The starting design was an antibody Fv modelled against an HTH hxlR-type domain-containing protein from Actinomycetes. It lay across a pair of target strands and the loop between them, with one edge reaching the neighbouring helices. All structures and binding effects described here were computed, not measured.

Target sequence: MGLVRDVLARVGDKWTVLVITTLGDGPLRFTALHERIAGVSQRMLSQTLRSLTRDGLITRTAYAEVPPRVEYELTPLGRSLSDTVTHVVRWVQAHQIEIVHNREVFDGAGSAAP

Starting design: VH: QVQLVQSGAEVKKPGASVKVSCKASGYTFTLYAISWVRQAPGQGLEWMGVIDSKDKTNYAQKLQGRVTMTTDTSTSTAYMELRSLRSDDTAVYYCARIGETSMDVWGQGTTVTVSS VL: DIQMTQSPSSLSASVGDRVTITCRASEDVSDWLSWYQQKPGKAPKLLIYAADTLETGVPSRFSGSGSGTDFTLTISSLQPEDFATYYCQQRKKPITFGQGTKLEIK

Predicted structure:
Amino acid sequence: MGLVRDVLARVGDKWTVLVITTLGDGPLRFTALHERIAGVSQRMLSQTLRSLTRDGLITRTAYAEVPPRVEYELTPLGRSLSDTVTHVVRWVQAHQIEIVHNREVFDGAGSAAP
Amino acid sequence: QVQLVQSGAEVKKPGASVKVSCKASGYTFTLYAISWVRQAPGQGLEWMGVIDSKDKTNYAQKLQGRVTMTTDTSTSTAYMELRSLRSDDTAVYYCARIGETSMDVWGQGTTVTVSS
Amino acid sequence: DIQMTQSPSSLSASVGDRVTITCRASEDVSDWLSWYQQKPGKAPKLLIYAADTLETGVPSRFSGSGSGTDFTLTISSLQPEDFATYYCQQRKKPITFGQGTKLEIK
Repeated sequence: MGLVRDVLARVGDKWTVLVITTLGDGPLRFTALHERIAGVSQRMLSQTLRSLTRDGLITRTAYAEVPPRVEYELTPLGRSLSDTVTHVVRWVQAHQIEIVHNREVFDGAGSAAP
Repeated sequence: QVQLVQSGAEVKKPGASVKVSCKASGYTFTLYAISWVRQAPGQGLEWMGVIDSKDKTNYAQKLQGRVTMTTDTSTSTAYMELRSLRSDDTAVYYCARIGETSMDVWGQGTTVTVSS
Repeated sequence: DIQMTQSPSSLSASVGDRVTITCRASEDVSDWLSWYQQKPGKAPKLLIYAADTLETGVPSRFSGSGSGTDFTLTISSLQPEDFATYYCQQRKKPITFGQGTKLEIK
């Protein structure tokens, strides 16, 4: 039960979702992730990648290049989570108009409510 | 408790070799590259090279041909060997773990003295 | 290789002082800049990475700023344990350190 809660909280984390979706097309270096994910700091990206690596959702590979290069890639487990997140995003997209309308009705409830 | 523990001080004659060890603990060794940095007495830090968990290396140009870096993943230990020692190789030698952006964990240092 | 030049080479200050150390890169290093503290006989210790981000456990009196070629390390209220040599380091191309700034008791 605690693990389920932790994973659900991770799925709701902005930087986790962005990292997982950005890695969808293959492995990327740390610098490429930092460039592609607008607004993420190096600190936040590092923390997010560490958490994803700890959970086995991505793999980390360090290369002795000059300068040293670090790459990240989705594991099969990470790709499975990425697919699940995609289904949630598509559900929101498919129902966005209805949700916005329902919010408008609720927020204006005094004039429109039965 | 991430730490790097290095082998003890060495005294060598010119022309000899030295091999310094760096034992890692508190993290998954194969996820991180190890860099070596030296510091001559009263001087600044000088980068020597880097090795990854697949034993790929890159060495500083000045040291190319005289330095060999290796790892033993079964003992989580990195090694640096410097050959054909000269008096100007007298220094403290450090190993450091390579994070995403920095050398985030350093060994305590190994003093190597080269004197005739 | 990108050369890193620190200023000043040495500095005397009193406990409680605000101290500023600068580091200049010969080329743009963006924010790929770290600061290290080294006490005599000890290994360097990472203080700041990404130009302005404090490493875990580093006191908040330390701060970093800058981007591109010009960087600053600031200690807002100097403590006795802060007397050390400070190094900047870039890792964009390839890895180079500044020559160091020795901070001594006045």

Residues are numbered sequentially along each chain, not by an antibody scheme. On the strands, heavy-chain E100 formed a salt bridge with target R60 and a hydrogen bond to target Y72, while heavy-chain L31 and Y32 also met that arginine. Heavy-chain V50, D52 and N58 gathered around target A64, where the loop began. Farther along it, light-chain P94 lay against target V66, and heavy-chain I98 joined light-chain R91 and I95 at target P68. Heavy-chain T101 and the first two light-chain CDRs covered target F30, T31, Q42 and R43 on the helices. Each candidate was built on the baseline, the best design up to that point, and compared with it.

The first candidate tried heavy-chain T101->R, and predicted binding dropped sharply. This CDR-H3 threonine had rested against target F30 and Q42, whereas the arginine variant could not be placed reliably on the target. A long, charged side chain may have been hard to accommodate against these helices. The starting design remained the baseline.

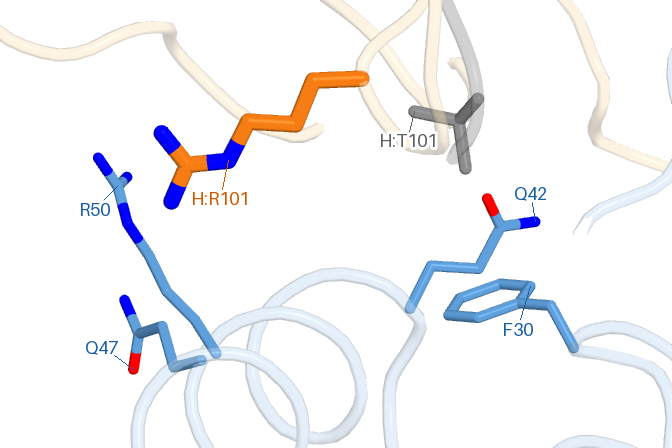
Heavy-chain T101->R is laid onto the earlier design's pose, with the old side chain in gray, the new one in orange and target F30, Q42, Q47 and R50 in blue. These views use one predicted model apiece and draw its polar contacts as dashes; a bond that most other predictions lack is treated as absent in the text.

Swapping in heavy-chain G99->T left an about equally good binder in the prediction. The CDR-H3 glycine had only grazed target R60 and V70, and threonine grazed just the arginine. Heavy-chain E100 gained packing against target V70 while light-chain R91 lost its hydrogen bond to the target P68 backbone, changes that may have offset each other. The substitution was not kept.

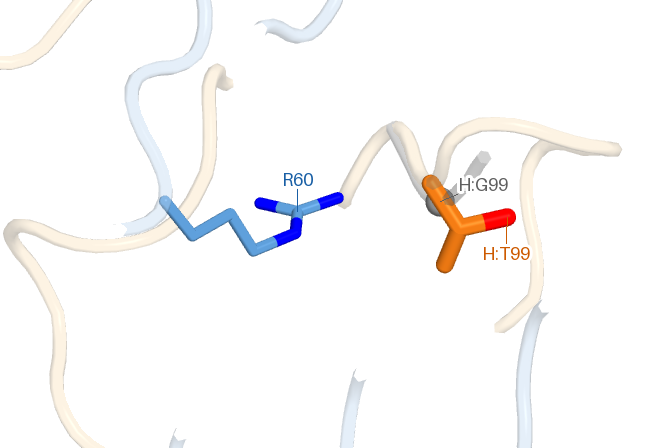
Heavy-chain G99->T is shown with target R60.

With heavy-chain I51->Y, the binder was predicted to hold the target far less firmly. The isoleucine, in CDR-H2, had scarcely reached target A64, so its own contact did not explain why the variant lacked a dependable pose. Possibly the larger ring disturbed the segment carrying heavy-chain V50 and D52, both of which engaged the target. Isoleucine stayed.

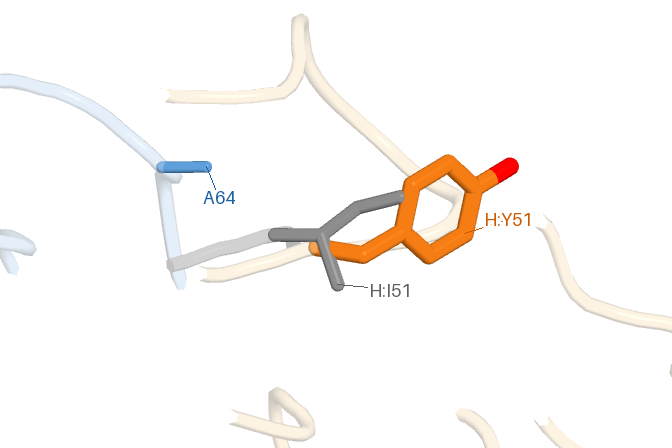
Heavy-chain I51->Y is shown with target A64.

For modelled binding, light-chain P94->H was essentially neutral. Histidine lay against target V66 as the CDR-L3 proline had, suggesting that this contact did not require proline's particular shape. The baseline was unchanged.

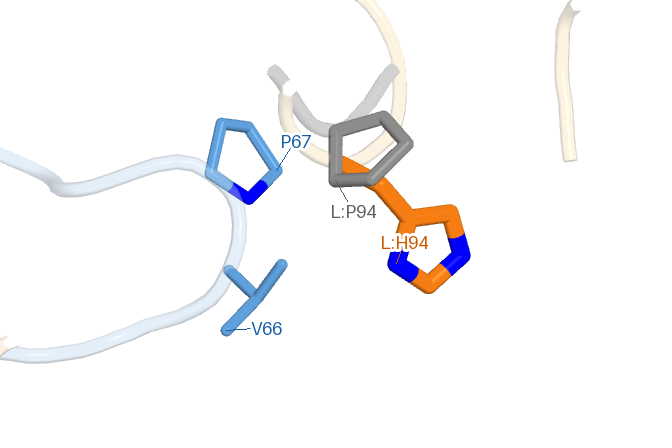
Light-chain P94->H is shown with target V66 and P67.

Light-chain L54->D was close to binding-neutral in the calculation and was not carried forward. This CDR-L2 position hydrogen-bonded to target R43 through its backbone both before and after, which probably made the side chain unimportant. Putting an acid near that arginine produced no salt bridge.

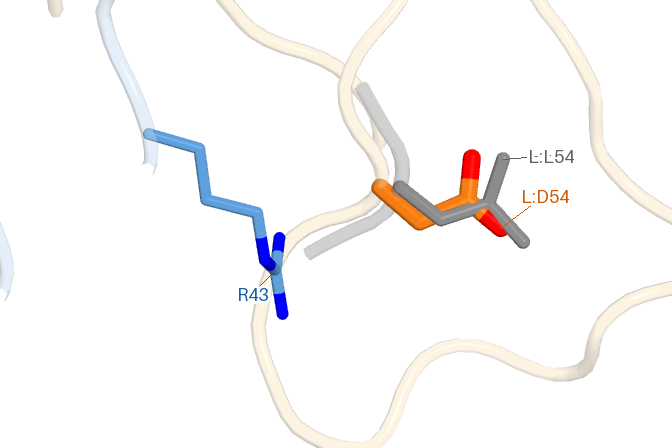
Light-chain L54->D is shown with target R43.

The next candidate tried heavy-chain D52->M, and computed binding fell steeply. The CDR-H2 aspartate had fitted against target Y63 and A64 and hydrogen-bonded to the latter's backbone. Methionine gave no trustworthy pose, plausibly because a longer, nonpolar side chain was a poor partner for that backbone. It was discarded.

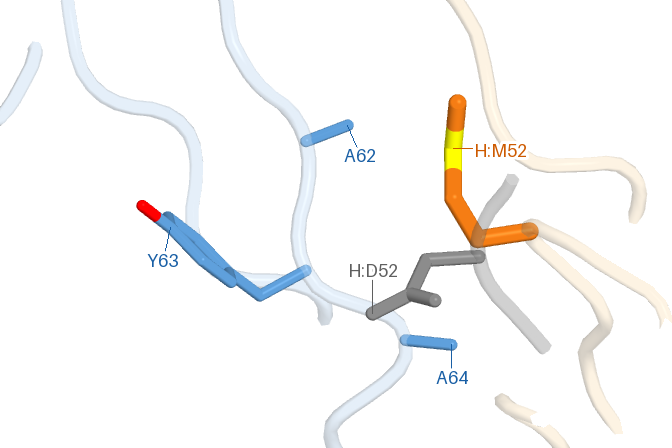
Heavy-chain D52->M is shown with target A62, Y63 and A64.

Swapping in heavy-chain D52->E left a weaker predicted binder, though the loss was smaller than with methionine. Glutamate preserved the charge, yet the fit against target Y63 and A64 again gave way to an uncertain pose. Together, these substitutions suggested that reach mattered as well as chemistry, since an extra methylene can push a carboxylate out of hydrogen-bonding geometry. Aspartate stayed.

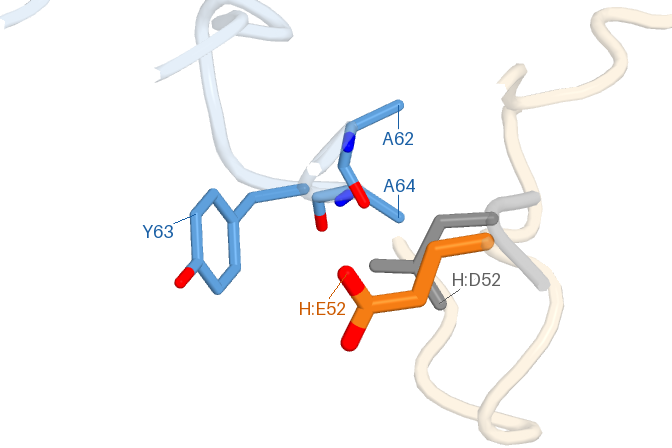
Heavy-chain D52->E is shown with target A62, Y63 and A64.

With heavy-chain M103->I, the modelled binder held the target about as firmly as before. Neither residue made a persistent target contact from this CDR-H3 position, and the exchange of hydrophobic side chains was apparently tolerated. It was not adopted.

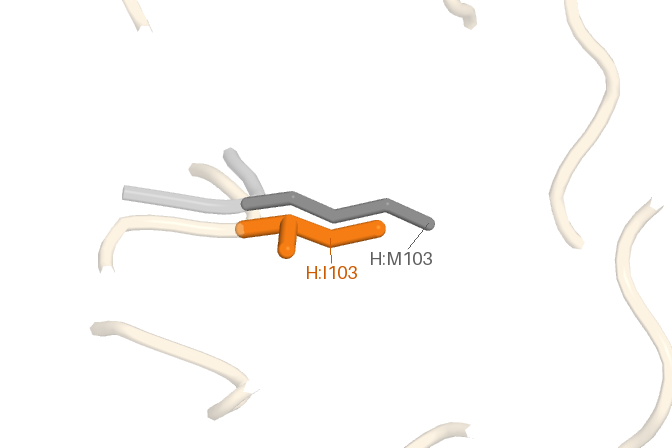
Heavy-chain M103->I is shown with no target residue close enough to be drawn.

For predicted binding, light-chain P94->G was beneficial, and this candidate became the baseline. Proline had packed against target V66, whereas glycine only brushed target V66 and P67, so local packing did not account for the gain. Elsewhere, the heavy-chain I98 backbone acquired a hydrogen bond to target R60, and light-chain R91 lost its bond to the target P68 backbone. Because histidine had made little difference here, glycine's small size or backbone freedom may have let the interface settle differently.

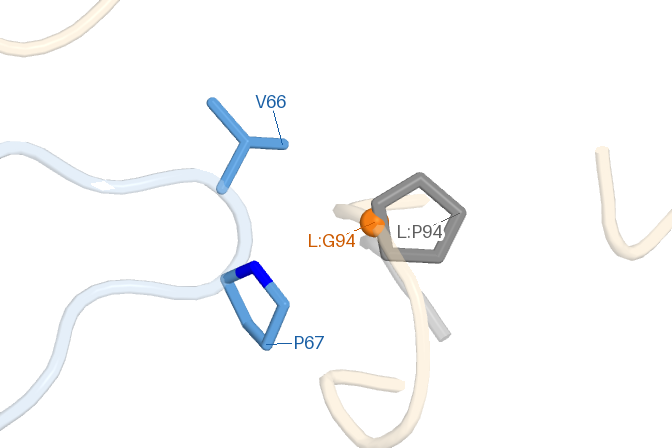
Light-chain P94->G is shown with target V66 and P67.

Heavy-chain T101->R, made on the new baseline, was a large loss for computed binding and was rejected. Threonine had still leaned on target F30, and arginine again left the complex without a convincing arrangement. The repetition suggested a difficulty with arginine at this site, whether light-chain position 94 held proline or glycine.

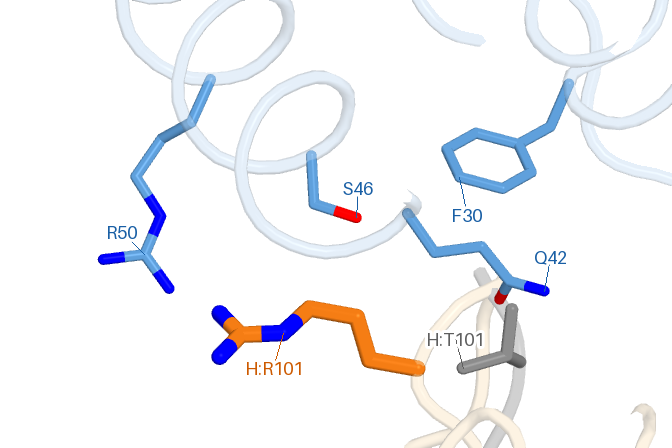
Heavy-chain T101->R is laid onto the earlier design's pose, with target F30, Q42, S46 and R50.

When heavy-chain G99->N was tried, modelled binding dropped, so glycine stayed. Asparagine kept only a glancing contact with target R60, where glycine had also skimmed target V70. Around target R60, heavy-chain L31 lost its packing and heavy-chain I98 its backbone hydrogen bond. Light-chain R91 traded packing on target P68 for a bond to that residue's backbone, and heavy-chain E100 gained contact with target V70. A looser arrangement around target R60 may have outweighed the additions.

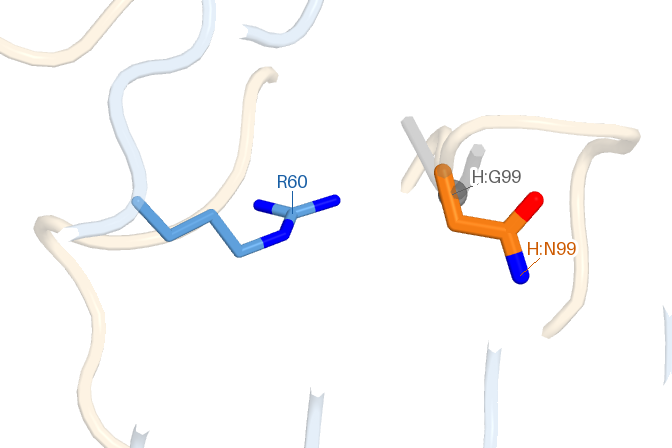
Heavy-chain G99->N is shown with target R60.

Swapping heavy-chain G99->T into this baseline left predicted affinity about the same, and it was not kept. Threonine again lost glycine's faint contact with target V70 and only brushed target R60. Heavy-chain E100 picked up target V70, and light-chain I95 shifted from target P68 to V66. As with asparagine, the heavy-chain I98 bond to target R60 and the light-chain R91 packing on target P68 disappeared. Those losses alone were therefore unlikely to explain the asparagine result, leaving heavy-chain L31 packing as one possible difference.

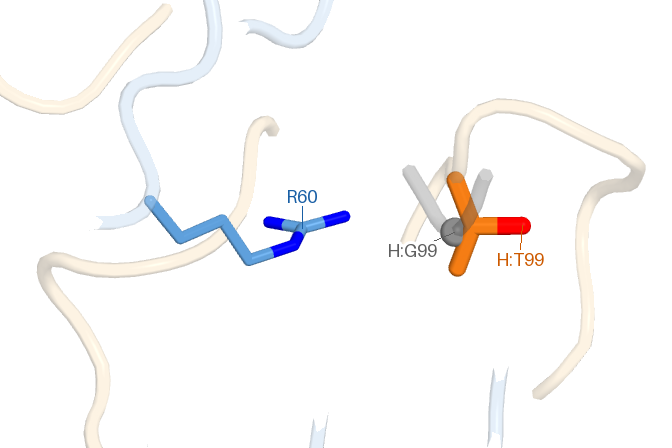
Heavy-chain G99->T is shown with target R60.

With light-chain R91->M, the binder held the target more firmly in the prediction. Both side chains packed against target P68 from CDR-L3, and the heavy-chain G99 backbone now gained a hydrogen bond to target R60. In the baseline, the light-chain arginine had already lost its hydrogen bond to the target loop, so methionine plausibly covered the proline ring without the cost of partly burying a charge. The substitution joined light-chain P94->G in the new baseline.

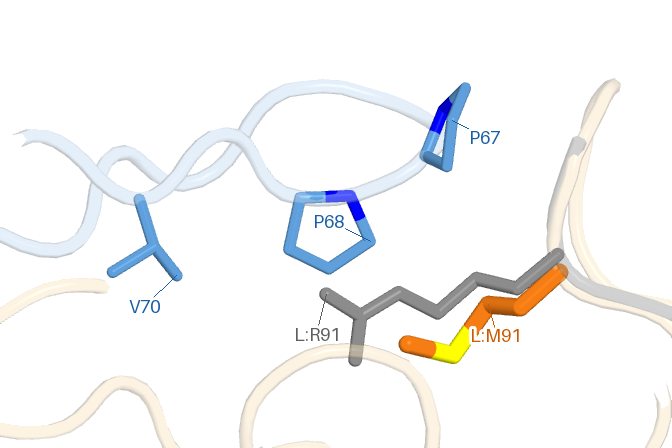
Light-chain R91->M is shown with target P67, P68 and V70.

For computed binding, light-chain I95->V was roughly neutral. The CDR-L3 isoleucine had sat against target P68, while the shorter valine only skimmed target P67 and P68. Other side chains around target P68 may have made the lost packing dispensable. The baseline kept isoleucine.

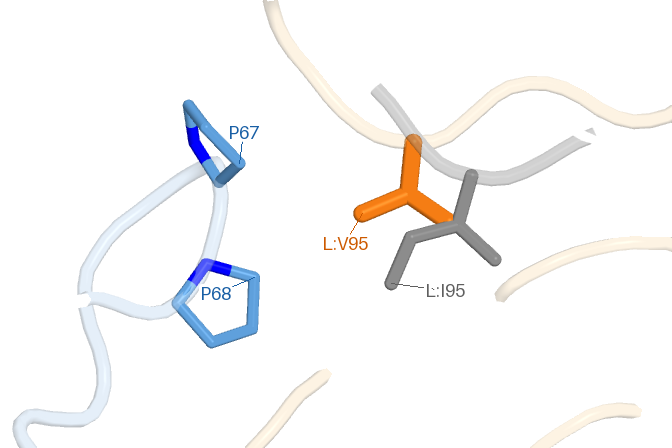
Light-chain I95->V is shown with target P67 and P68.

Heavy-chain V50->K was a severe loss for predicted binding and was set aside. The CDR-H2 valine had made a compact, nonpolar contact with target A64, and no reliable pose emerged with lysine. Its length and charge probably suited that close hydrophobic fit poorly.

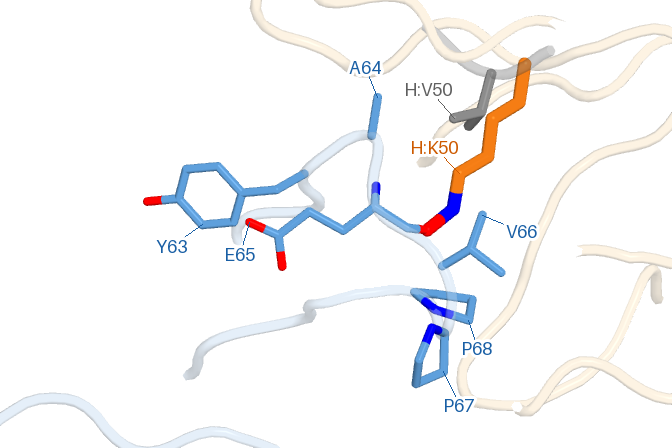
Heavy-chain V50->K is shown with target Y63, A64, E65, V66, P67 and P68.

Another candidate tried heavy-chain T101->I, and modelled binding held about steady. In this baseline, threonine touched target F30 and Q42 only lightly, and isoleucine was similarly marginal against target T31 and Q42. The hydroxyl thus seemed unnecessary, and a compact, branched side chain appeared to fit where arginine had not. Threonine was retained.

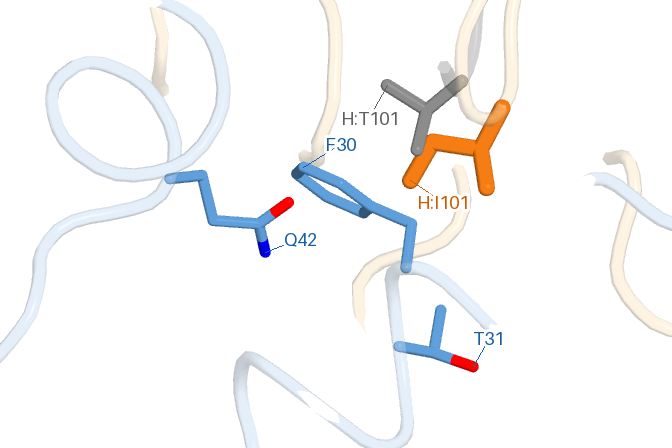
Heavy-chain T101->I is shown with target F30, T31 and Q42.

Swapping in heavy-chain I98->Y left a binder of much the same expected strength, and the baseline stood. Tyrosine preserved this CDR-H3 position's packing against target P68. Heavy-chain E100 gained a hydrogen bond to target S46, light-chain M91 reached target P67, and light-chain I95 moved from target P68 to V66. The ring was apparently accommodated, but the added contacts brought no clear predicted benefit.

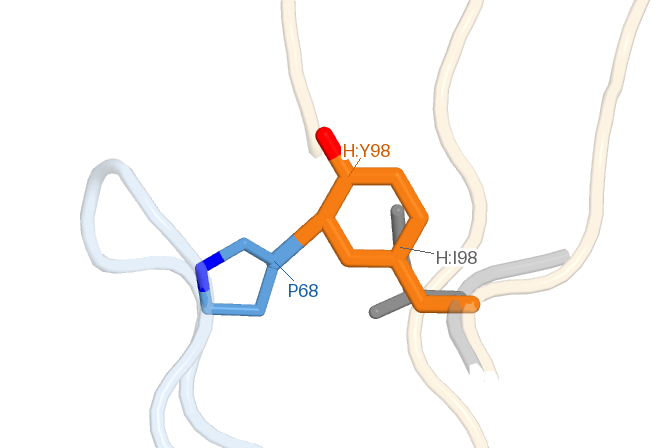
Heavy-chain I98->Y is shown with target P68.

The best design overall carried light-chain P94->G + R91->M. It was predicted to bind far better than the starting design, with moderate confidence in the modelled interface.

Final design: VH: QVQLVQSGAEVKKPGASVKVSCKASGYTFTLYAISWVRQAPGQGLEWMGVIDSKDKTNYAQKLQGRVTMTTDTSTSTAYMELRSLRSDDTAVYYCARIGETSMDVWGQGTTVTVSS VL: DIQMTQSPSSLSASVGDRVTITCRASEDVSDWLSWYQQKPGKAPKLLIYAADTLETGVPSRFSGSGSGTDFTLTISSLQPEDFATYYCQQMKKGITFGQGTKLEIK

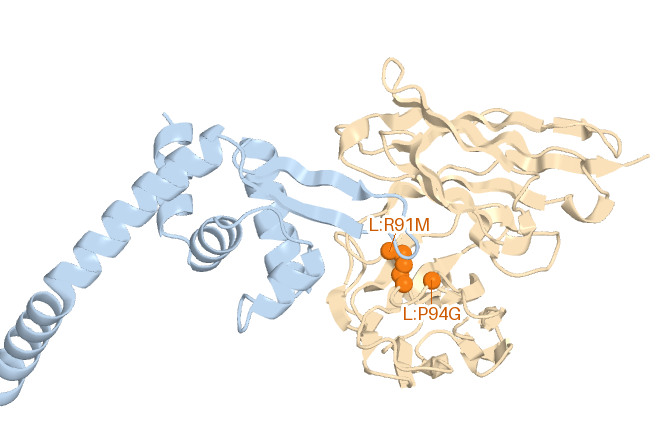
The whole final complex is shown with the target in pale blue, the binder in pale orange and the substitutions light-chain P94->G + R91->M as orange spheres.

Taken together, the predictions favored a binder that met this target with precise polar contacts at R60 and the A64 backbone, and with nonpolar surfaces around V66 and P68. Target R60 was held by the heavy-chain E100 carboxylate, the heavy-chain Y32 ring and the backbones of heavy-chain L31 and G99. Of these, only the glycine was varied, and neither replacement improved on it. At target A64, the preference was for a short acid at heavy-chain 52 and a small hydrophobic residue at heavy-chain 50, with isoleucine between them and the untested heavy-chain N58 adding a hydrogen bond.

Along the target loop, the predictions favored glycine at light-chain 94 and, in that background, methionine at light-chain 91. Hydrophobic packing from heavy-chain 98 and light-chain 95 tolerated some variation in size, and heavy-chain 101 accepted either threonine or isoleucine. The changes to avoid for predicted binding all lay in the heavy chain: long, positively charged residues at 50 or 101, tyrosine at 51, longer replacements for the aspartate at 52, and asparagine at 99.